Target, a leucine-rich repeat-containing N-terminal plant-type domain from Pentapetalae: MPLNWSSPDCCHWEGVACGPNSRVTSLELPVRGLRGSISPSLGNLTYLSHLNLTRNWLSGNLPDVLLSRFTHLGILSSNKLFNERPLSLPLPFSIQVVDLSSNLFTQMIQTSFLKMASALVIFNVSYNFFSGPLHHLSAPVPHS

Starting binder, a 91-residue minibinder: MPRLQQIFLPPKKPGGNFIVVLIVREKKEDGSEILRVKEVDIDKEKVDKDELLSMSDEELKKLGFEIFDNKDDAVKYLLENYGIEEKFLEP

Backbone model:
């Protein structure tokens, strides 16, 4: 189910934090009964840095535009998300926390996914459906 | 039934592989939980999920797993040794 983030009063919603310019910077919406796919319109929150949608019923792929908003923290654990293609689009270099655990991911995570993630503190992929042996993920290669 | 968690952490040395922490968890009939924790170097070890989930505690100890008979001790160990907060251990 798409979320409407254009509401004039969204900064007053529980779980929504805004910066000094009244732009959304943080969405903390755990256990809210959210359903459907994640709307690409979430990427319109250009000041978004912290996203926590854990323990909802969200489904489908992660939109590319949303991945570009994983600037600091992205917690999407315990949903029904899946991937039709390997996770390969590089996350922003500033990303610190990514939790994709307890979803329906089956396609491998490629080294390109984290290749820019030099600030990463934790990446959790527990309880998914990846097949085959565990794959190592190389840390970012310095630019030459 | 045991379940496997896989958590990637920053490398110990710049330019190395991400560290992988494996947690084999099982909730017993009495409600208590056993967690078996190991840091794995994937370059040196081949790890098969189904194989790990079928191993006894004695076999896991031989592979270097640290075994905790209760969740609170495991959470403390993971936080102190790896900076893994309890929220990342959700069932």
């Amino acid at each position: 189910m798409p979320l409407n983030w254009s509401s004039p009063d969204c900064c007053h919603w529980e779980g929504v934090a805004c910066g000094p310019n009244s732009r959304v910077t943080s969405l903390e919406l755990p256990v809210r009964g959210l359903r459907g796919s994640i709307s690409p319109s979430l990427g319109n929150l250009t000041y978004l840095s912290h996203l926590n949608l854990t323990r909802n019923w969200l489904s489908g792929n992660l939109p590319d535009v949303l991945l570009s908003r994983f600037t600091h923290l992205g917690i999407l654990s315990s949903n029904k998300l899946f991937n039709e293609r390997p996770l390969s689009l590089p996350l922003p270099f500033s990303i610190q926390v990514v939790d994709l655990s307890s979803n329906l991911f089956t396609q491998m995570i490629q080294t390109s996914f984290l290749k820019m993630a030099s600030a990463l503190v934790i990446f959790n992929v527990s309880y998914n459906f990846f097949s085959g042996p565990l794959h190592h993920l190389s840390a970012p290669v310095p630019h030459s | 039934m045991p379940r496997l968690q896989q958590i990637f952490l920053p490398p110990k040395k710049p330019g190395g592989n991400f560290i992988v922490v494996l947690i084999v968890r099982e909730k017993k009939e009495d409600g208590s939980e056993i967690l078996r924790v190991k840091e794995v170097d994937i370059d040196k070890e081949k790890v098969d999920k189904d194989e790990l989930l079928s191993m006894s505690d004695e076999e896991l100890k031989k592979l270097g797993f640290e075994i905790f008979d209760n969740k609170d001790d495991a959470v403390k160990y993971l936080l102190e040794n790896y900076g893994i907060e309890e929220k990342f251990l959700e069932p």

The site on the target centred on a strand, Ile122 to Asn124, and the loop that followed it, through Val125, Ser126 and Tyr127 to a tail ending near His143. Leu114, Leu120, Leu134 and Leu137 gave it a largely greasy character, and Val97 lay to one side. In the starting design, the binder's first strand paired with the target through backbone hydrogen bonds from Gln6 to Val125 and from Phe8 to Phe123. Two loop residues of the binder, Phe18 and Phe88, packed against the target further out. Structures and binding outcomes alike were computed from modelled interfaces, and none was measured. Each variant was built on the incumbent, the best design so far.

## Variant 1: glutamine 5 to lysine, arginine 25 to threonine, aspartate 50 to arginine

In the binder, Gln5 packed on the target's Ser126 and Tyr127 and hydrogen-bonded to Tyr127. Arg25 only grazed Tyr127, and Asp50 had no steady contact. The three mutations were expected to weaken the complex greatly, and the incumbent was kept. The model could not place the variant reliably, so no new contacts can be read. Losing the glutamine's contacts may have contributed, but they hardly explain so large a drop.

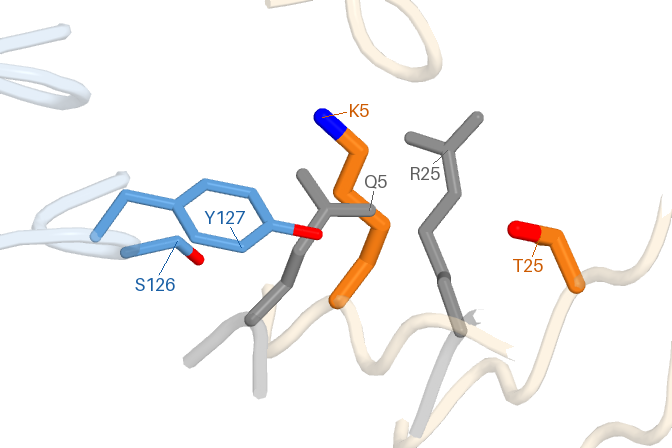
Glutamine 5 to lysine and arginine 25 to threonine near target Ser126 and Tyr127, with old side chains gray, new ones orange and target residues blue. Each close-up shows one of several predicted models, with close polar atoms joined by dashes; the text counts only contacts that most of the models share.

## Variant 2: isoleucine 7 to leucine, phenylalanine 18 to tryptophan, isoleucine 42 to threonine

Ile7 packed on the target's Ile122, and Ile42 on Leu134 and His136. Phe18 had the widest contact, touching Leu114, Leu120, Leu137, Ser138, Ala139 and Pro140. Together the mutations were predicted to make the binder bind much worse, and the incumbent stood. Its binding pose was lost in the model. One possible reason is that tryptophan was too bulky for the space phenylalanine had filled, though the three changes cannot be separated.

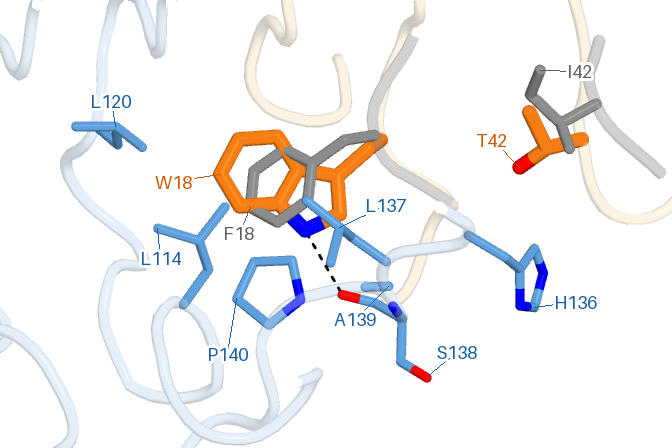
Phenylalanine 18 to tryptophan and isoleucine 42 to threonine, with target Leu114, Leu120, His136, Leu137, Ser138, Ala139 and Pro140.

## Variant 3: glutamine 5 to leucine, proline 11 to tryptophan, proline 91 to tyrosine

Gln5 had the same contacts with Ser126 and Tyr127 as before. Pro11 packed on the target's Ala139, and Pro91, at the binder's end, made a backbone hydrogen bond to Ser102. According to the structural model, this combination decreased binding greatly, so the incumbent was retained. No trustworthy arrangement emerged. Leucine cannot replace glutamine's side-chain hydrogen bond, which may be part of the cause.

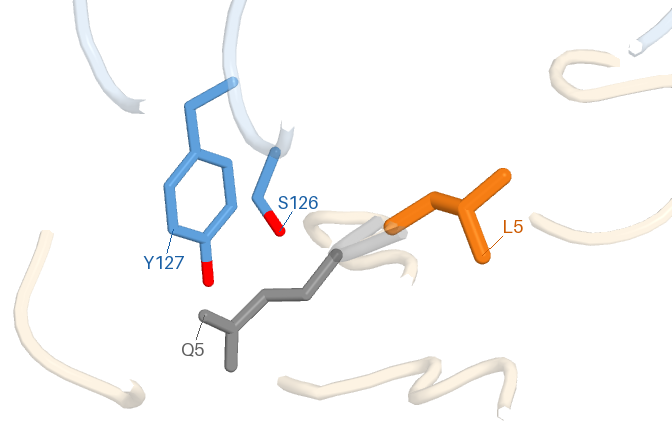
Glutamine 5 to leucine, laid onto the earlier design's pose, with target Ser126 and Tyr127.

## Variant 4: proline 11 to isoleucine, leucine 22 to aspartate, valine 47 to glutamate

Pro11 packed on Ala139 and Leu22 on Leu134, while Val47 lay at the edge of Leu134. The triple change was predicted to weaken binding by a wide margin, and the incumbent was unchanged. The variant had no dependable pose. Two of the mutations brought negative charge close to the greasy Leu134, which probably suited it poorly.

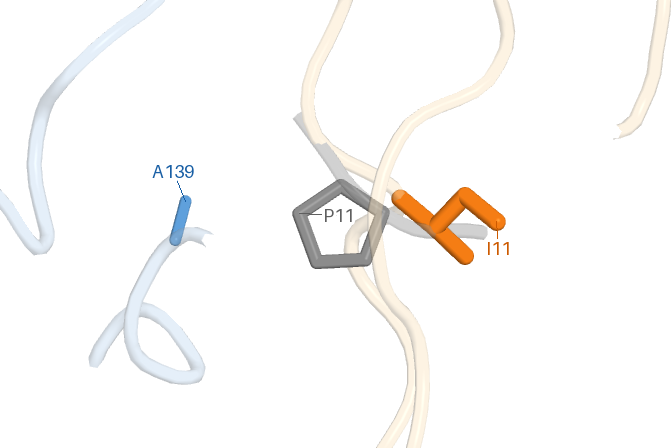
Proline 11 to isoleucine, with target Ala139.

## Variant 5: lysine 49 to proline, phenylalanine 88 to valine

Lys49, in the binder's first helix, came only marginally near the target's Asn128. Phe88 packed on Val97 and Ile122, and its backbone hydrogen-bonded to Asn124. The pair was expected to weaken the complex severely, and the incumbent remained. With the interface no longer confidently modelled, the cause is open: valine offers less surface than phenylalanine, but proline can also disturb a helix.

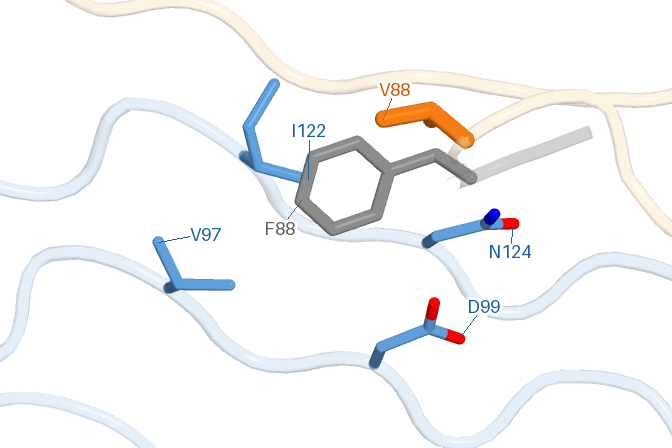
Phenylalanine 88 to valine, with target Val97, Asp99, Ile122 and Asn124.

## Variant 6: phenylalanine 8 to glutamine, proline 11 to glutamine

Phe8 shared a backbone hydrogen bond with Phe123 and packed its ring on Phe123, Val125 and Leu137. Pro11 packed on Ala139. These mutations were predicted to make the binder bind far worse, leaving the incumbent in place. The model gave no secure position for the new side chains. A polar glutamine was likely a poor substitute for an aromatic ring among greasy residues.

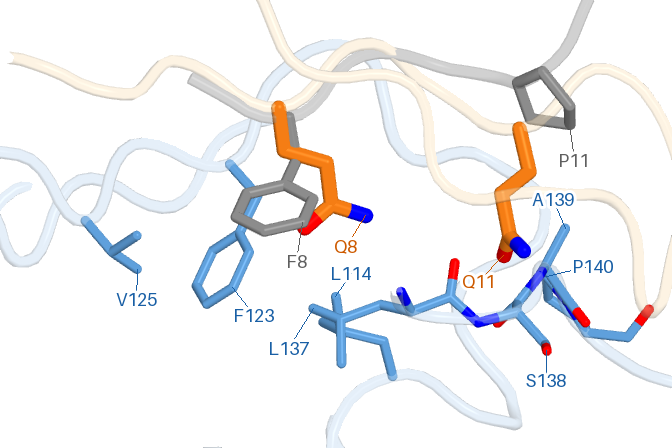
Phenylalanine 8 and proline 11 to glutamine, laid onto the earlier design's pose, with target Leu114, Phe123, Val125, Leu137, Ser138, Ala139 and Pro140.

## Variant 7: leucine 4 to tryptophan, glycine 16 to leucine, glutamate 90 to methionine

All three residues sat at the margin of the interface: Leu4 by Ser126 and Tyr127, Gly16 by Ala139, and Glu90 by Tyr127. According to the structural model, the variant's binding was greatly decreased, and the incumbent carried on. No credible pose was recovered. Such slight contacts do not account for the loss, although two of the new side chains were much larger than the old.

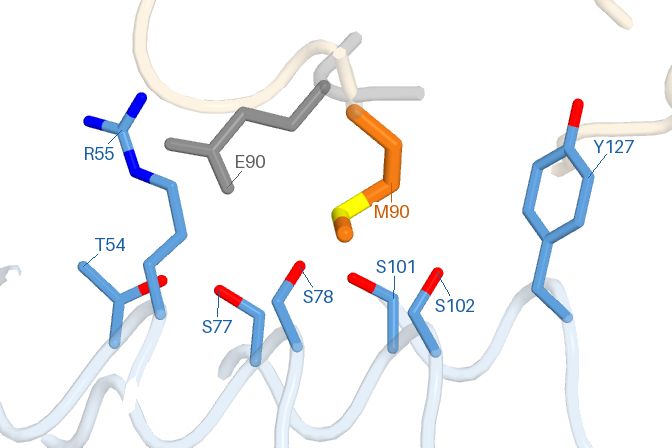
Glutamate 90 to methionine, with target Thr54, Arg55, Ser77, Ser78, Ser101, Ser102 and Tyr127.

## Variant 8: glutamine 6 to glutamate, phenylalanine 18 to proline, valine 40 to isoleucine

Gln6 held the strand pairing through backbone hydrogen bonds to Val125 and Ser126, and packed on Leu134. Phe18 kept its broad contact around Leu114, Leu120 and Leu137, and Val40 touched nothing steadily. Binding was predicted to weaken greatly, so the incumbent was kept. The model lost the complex. Glutamate put a charge beside Leu134 and proline removed an aromatic ring, and either could have hurt.

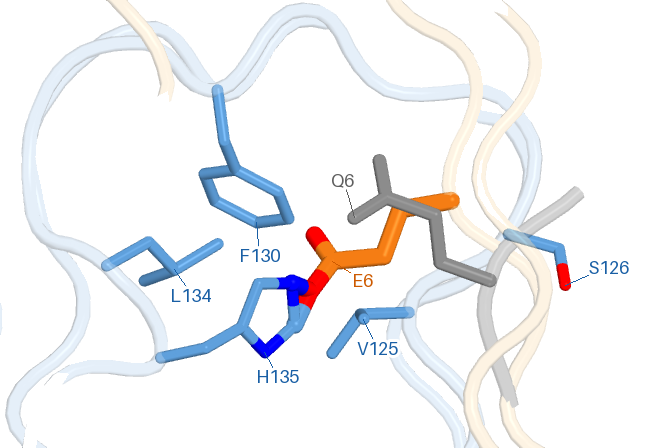
Glutamine 6 to glutamate, with target Val125, Ser126, Phe130, Leu134 and His135.

## Variant 9: glutamine 6 to isoleucine, asparagine 17 to histidine

Gln6 had the contacts just described, and Asn17 only brushed Ser138 and Ala139. This pair was expected to strengthen the complex greatly, and the variant became the new incumbent. Ile6 kept the backbone hydrogen bonds to Val125 and Ser126 and packed on Val125 as well as Leu134. His17 had no steady contact. Elsewhere, Leu4 gained backbone pairing with Tyr127, while Phe18 lost Ser138 and Ala139. A greasy side chain plausibly suited Val125 and Leu134 better than a polar one, though the histidine's share is unknown.

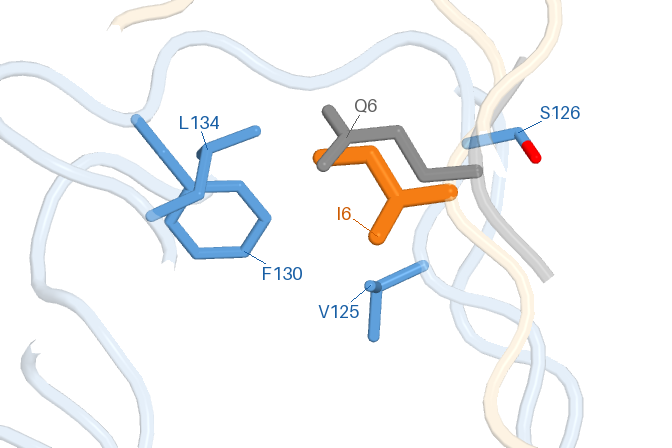
Glutamine 6 to isoleucine, with target Val125, Ser126, Phe130 and Leu134.

## Variant 10: isoleucine 6 to phenylalanine, proline 91 to alanine

Ile6 was the residue just introduced, packed on Val125 and Leu134. Pro91 now barely met Ser102 and Tyr127. The double mutation was predicted to make the binder bind much worse, and the incumbent held. No reliable pose resulted. Phenylalanine is greasy too, so its greater bulk may have been the difficulty.

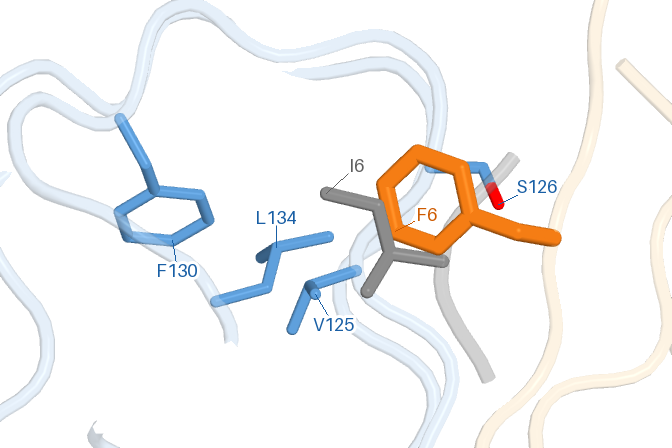
Isoleucine 6 to phenylalanine, with target Val125, Ser126, Phe130 and Leu134.

## Variant 11: arginine 3 to glutamate, glutamate 90 to valine

Arg3 packed on the target's Tyr127, and Glu90 sat loosely near the same residue. According to the structural model, the exchange decreased binding greatly, and the incumbent was not replaced. The new side chains could not be placed with confidence. Glutamate is shorter than arginine and opposite in charge, so it probably covered the tyrosine less well.

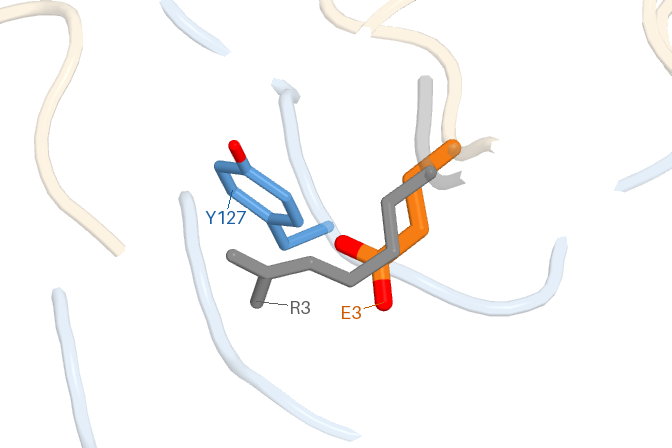
Arginine 3 to glutamate, with target Tyr127.

## Variant 12: glutamine 5 to glycine, isoleucine 7 to leucine, glutamate 85 to aspartate

Gln5 packed on Ser126 and Tyr127 with a hydrogen bond to Tyr127, Ile7 packed on Ile122, and Glu85 made no steady contact. Together the mutations were predicted to improve binding plainly, and the variant became the incumbent. Gly5 was left with only slight contact, Leu7 reached Asn124 as well as Ile122, and Asp85 still touched nothing steadily. Arg25 now packed on Tyr127, and the Lys49 side chain hydrogen-bonded to the backbone of Gly132. Phe8 lost Val125, and Leu22 lost Leu134. The small glycine may have left Arg25 room at Tyr127.

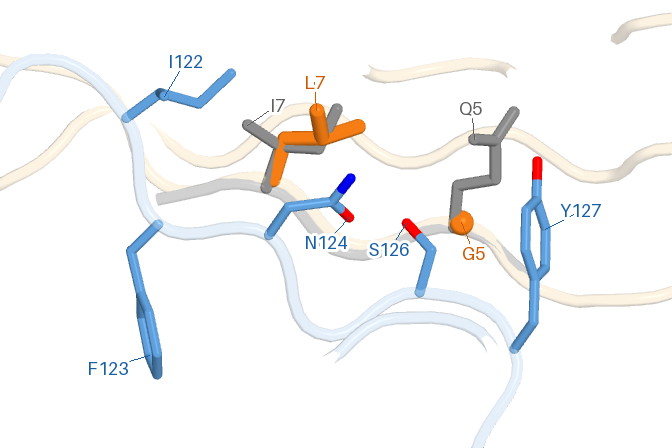
Glutamine 5 to glycine and isoleucine 7 to leucine, with target Ile122, Phe123, Asn124, Ser126 and Tyr127.

## Variant 13: glycine 5 to lysine, phenylalanine 8 to valine

Gly5 lay lightly against Ser126 and Tyr127, while Phe8 paired with Phe123 through its backbone and packed on its side chain. The two changes were expected to weaken the complex greatly, and the incumbent stayed. The model offered no firm pose. Valine is greasy but smaller and lacks a ring, which may have cost contact with Phe123.

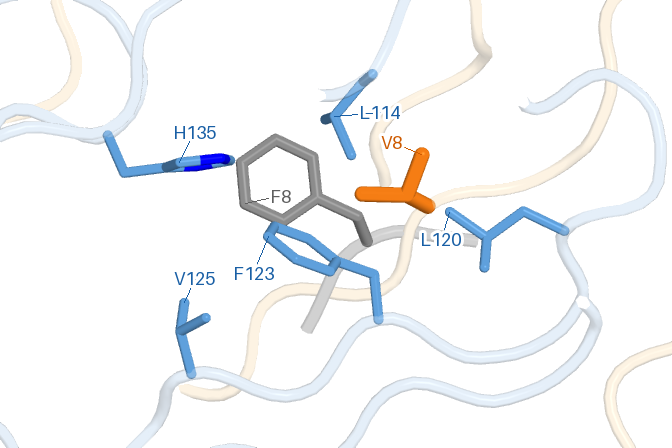
Phenylalanine 8 to valine, with target Leu114, Leu120, Phe123, Val125 and His135.

## Variant 14: phenylalanine 18 to tryptophan, phenylalanine 88 to valine

Phe18 now packed on Leu114, Leu120 and Val141, and Phe88 still covered Val97 and Ile122. The variant was predicted to bind far worse, and the incumbent was carried forward. Its interface could not be resolved. Both aromatic positions changed size, one up and one down, and a poorer fit at either is a plausible cause.

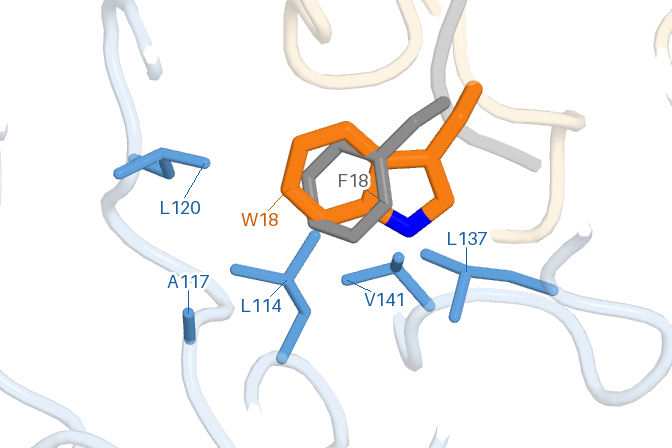
Phenylalanine 18 to tryptophan, laid onto the earlier design's pose, with target Leu114, Ala117, Leu120, Leu137 and Val141.

## Variant 15: phenylalanine 8 to histidine, proline 11 to tyrosine

Phe8 had its backbone and ring contacts with Phe123, and Pro11 packed on Val141. According to the structural model, binding was greatly decreased, and the incumbent was kept. No settled pose was found. Histidine is aromatic but more polar than phenylalanine, which may have suited this greasy spot less.

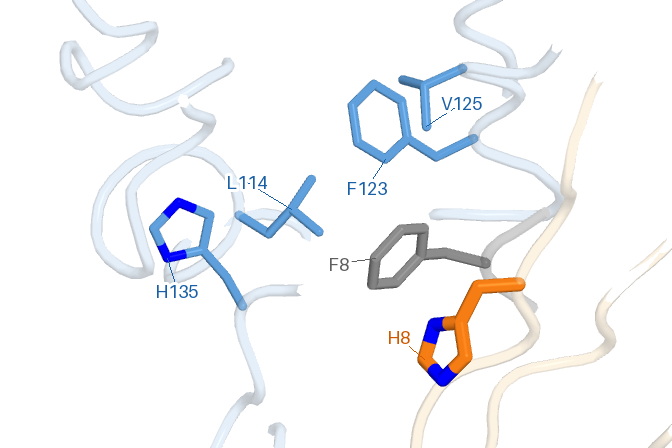
Phenylalanine 8 to histidine, laid onto the earlier design's pose, with target Leu114, Phe123, Val125 and His135.

## Variant 16: leucine 4 to methionine, leucine 7 to serine, leucine 89 to phenylalanine

Leu4 paired with Tyr127 through its backbone, Leu7 packed on Ile122 and Asn124, and Leu89 had no steady contact. The three mutations were predicted to weaken binding greatly, and the incumbent survived. The modelled complex was too uncertain to read. Serine is small and polar, so it probably gave up the greasy contact with Ile122.

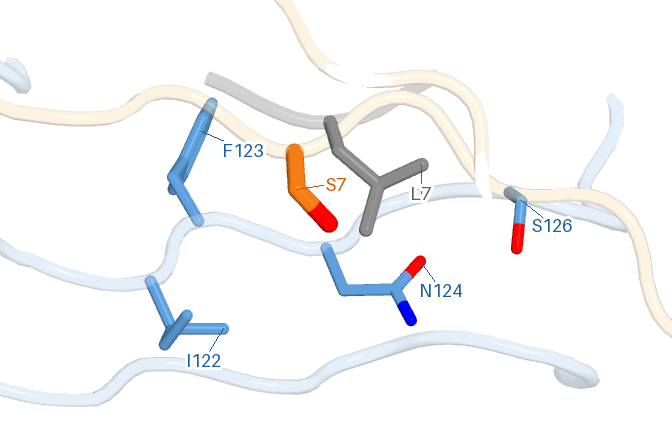
Leucine 7 to serine, with target Ile122, Phe123, Asn124 and Ser126.

## Variant 17: arginine 3 to histidine, phenylalanine 88 to arginine, proline 91 to glutamate

Arg3 packed on Tyr127, Phe88 on Val97 and Ile122, and Pro91 just reached Ser78 and Ser102. This set was expected to weaken the complex severely, so the incumbent was retained. The variant had no convincing pose. Arginine brought charge to a spot where an aromatic ring had met two greasy residues, a likely but unproven cause.

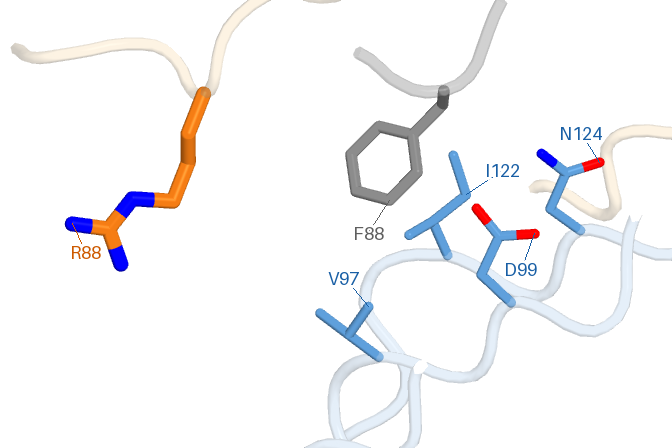
Phenylalanine 88 to arginine, laid onto the earlier design's pose, with target Val97, Asp99, Ile122 and Asn124.

## Variant 18: arginine 3 to lysine, phenylalanine 18 to proline, proline 91 to leucine

Arg3 packed on Tyr127, Phe18 on Leu114, Leu120 and Val141, and Pro91 skirted Ser78 and Ser102. The variant was predicted to bind far worse, and the incumbent was unchanged. Here the new contacts could be read, in a shifted pose. Lys3 still packed on Tyr127, but Pro18 had no steady contact, and Leu91 merely neared Tyr127. Glu90 gained a salt bridge with Arg55, yet Ile6 lost Leu134, and Gly16 lost its backbone pairing with Val141. The loss of the aromatic ring at 18 is a reasonable suspect.

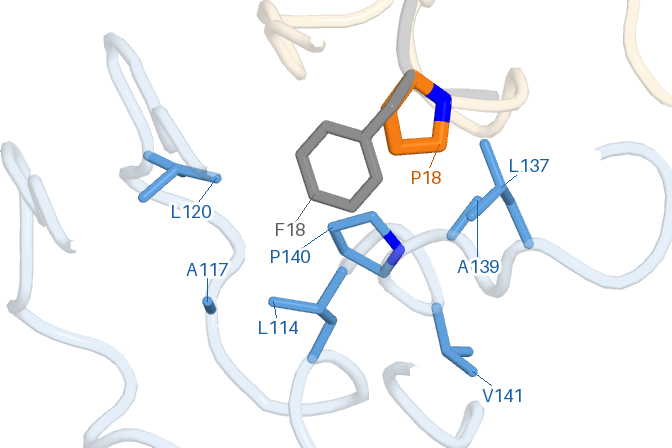
Phenylalanine 18 to proline, with target Leu114, Ala117, Leu120, Leu137, Ala139, Pro140 and Val141.

## The final design

The best design overall was the product of variant 12, which also carried the mutations of variant 9. It was predicted to bind far better than the starting design: MPRLGILFLPPKKPGGHFIVVLIVREKKEDGSEILRVKEVDIDKEKVDKDELLSMSDEELKKLGFEIFDNKDDAVKYLLENYGIDEKFLEP

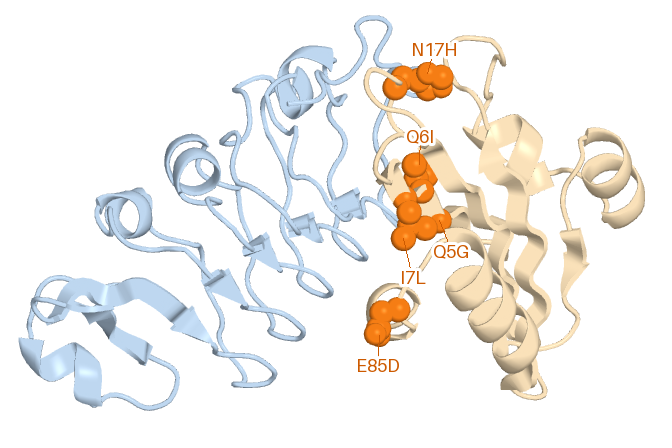
The whole final complex, with the target pale blue, the binder pale orange and the side chains that differ from the start as orange spheres.

## What this target wants from a binder

The predictions favored a binder whose first strand paired with the target from Phe123 to Tyr127, with side chains matched to each neighbour. Position 6 appeared to want a mid-sized greasy residue: isoleucine arrived with a large predicted gain, while glutamate and phenylalanine appeared in losing variants. Position 7 suited leucine or isoleucine against Ile122. Leucine featured in both a losing and a winning set, so its partners mattered, and serine fared poorly. Glycine was accepted at position 5, whereas lysine and leucine came with losses.

Three phenylalanines seemed to anchor the rest: Phe8 on Phe123, Phe18 among Leu114, Leu120 and Val141, and Phe88 on Val97 and Ile122. Every replacement tried at these positions, whether smaller, larger, polar or charged, belonged to a variant predicted to bind far worse. Arg3 and Arg25 on Tyr127, and Lys49 at Gly132, appeared worth keeping, as did Pro11.

The safest reading is to avoid charge beside Leu134 and to leave the three aromatic rings alone. Every variant combined at least two mutations, so these lessons concern combinations, and no single residue has been shown to decide the outcome.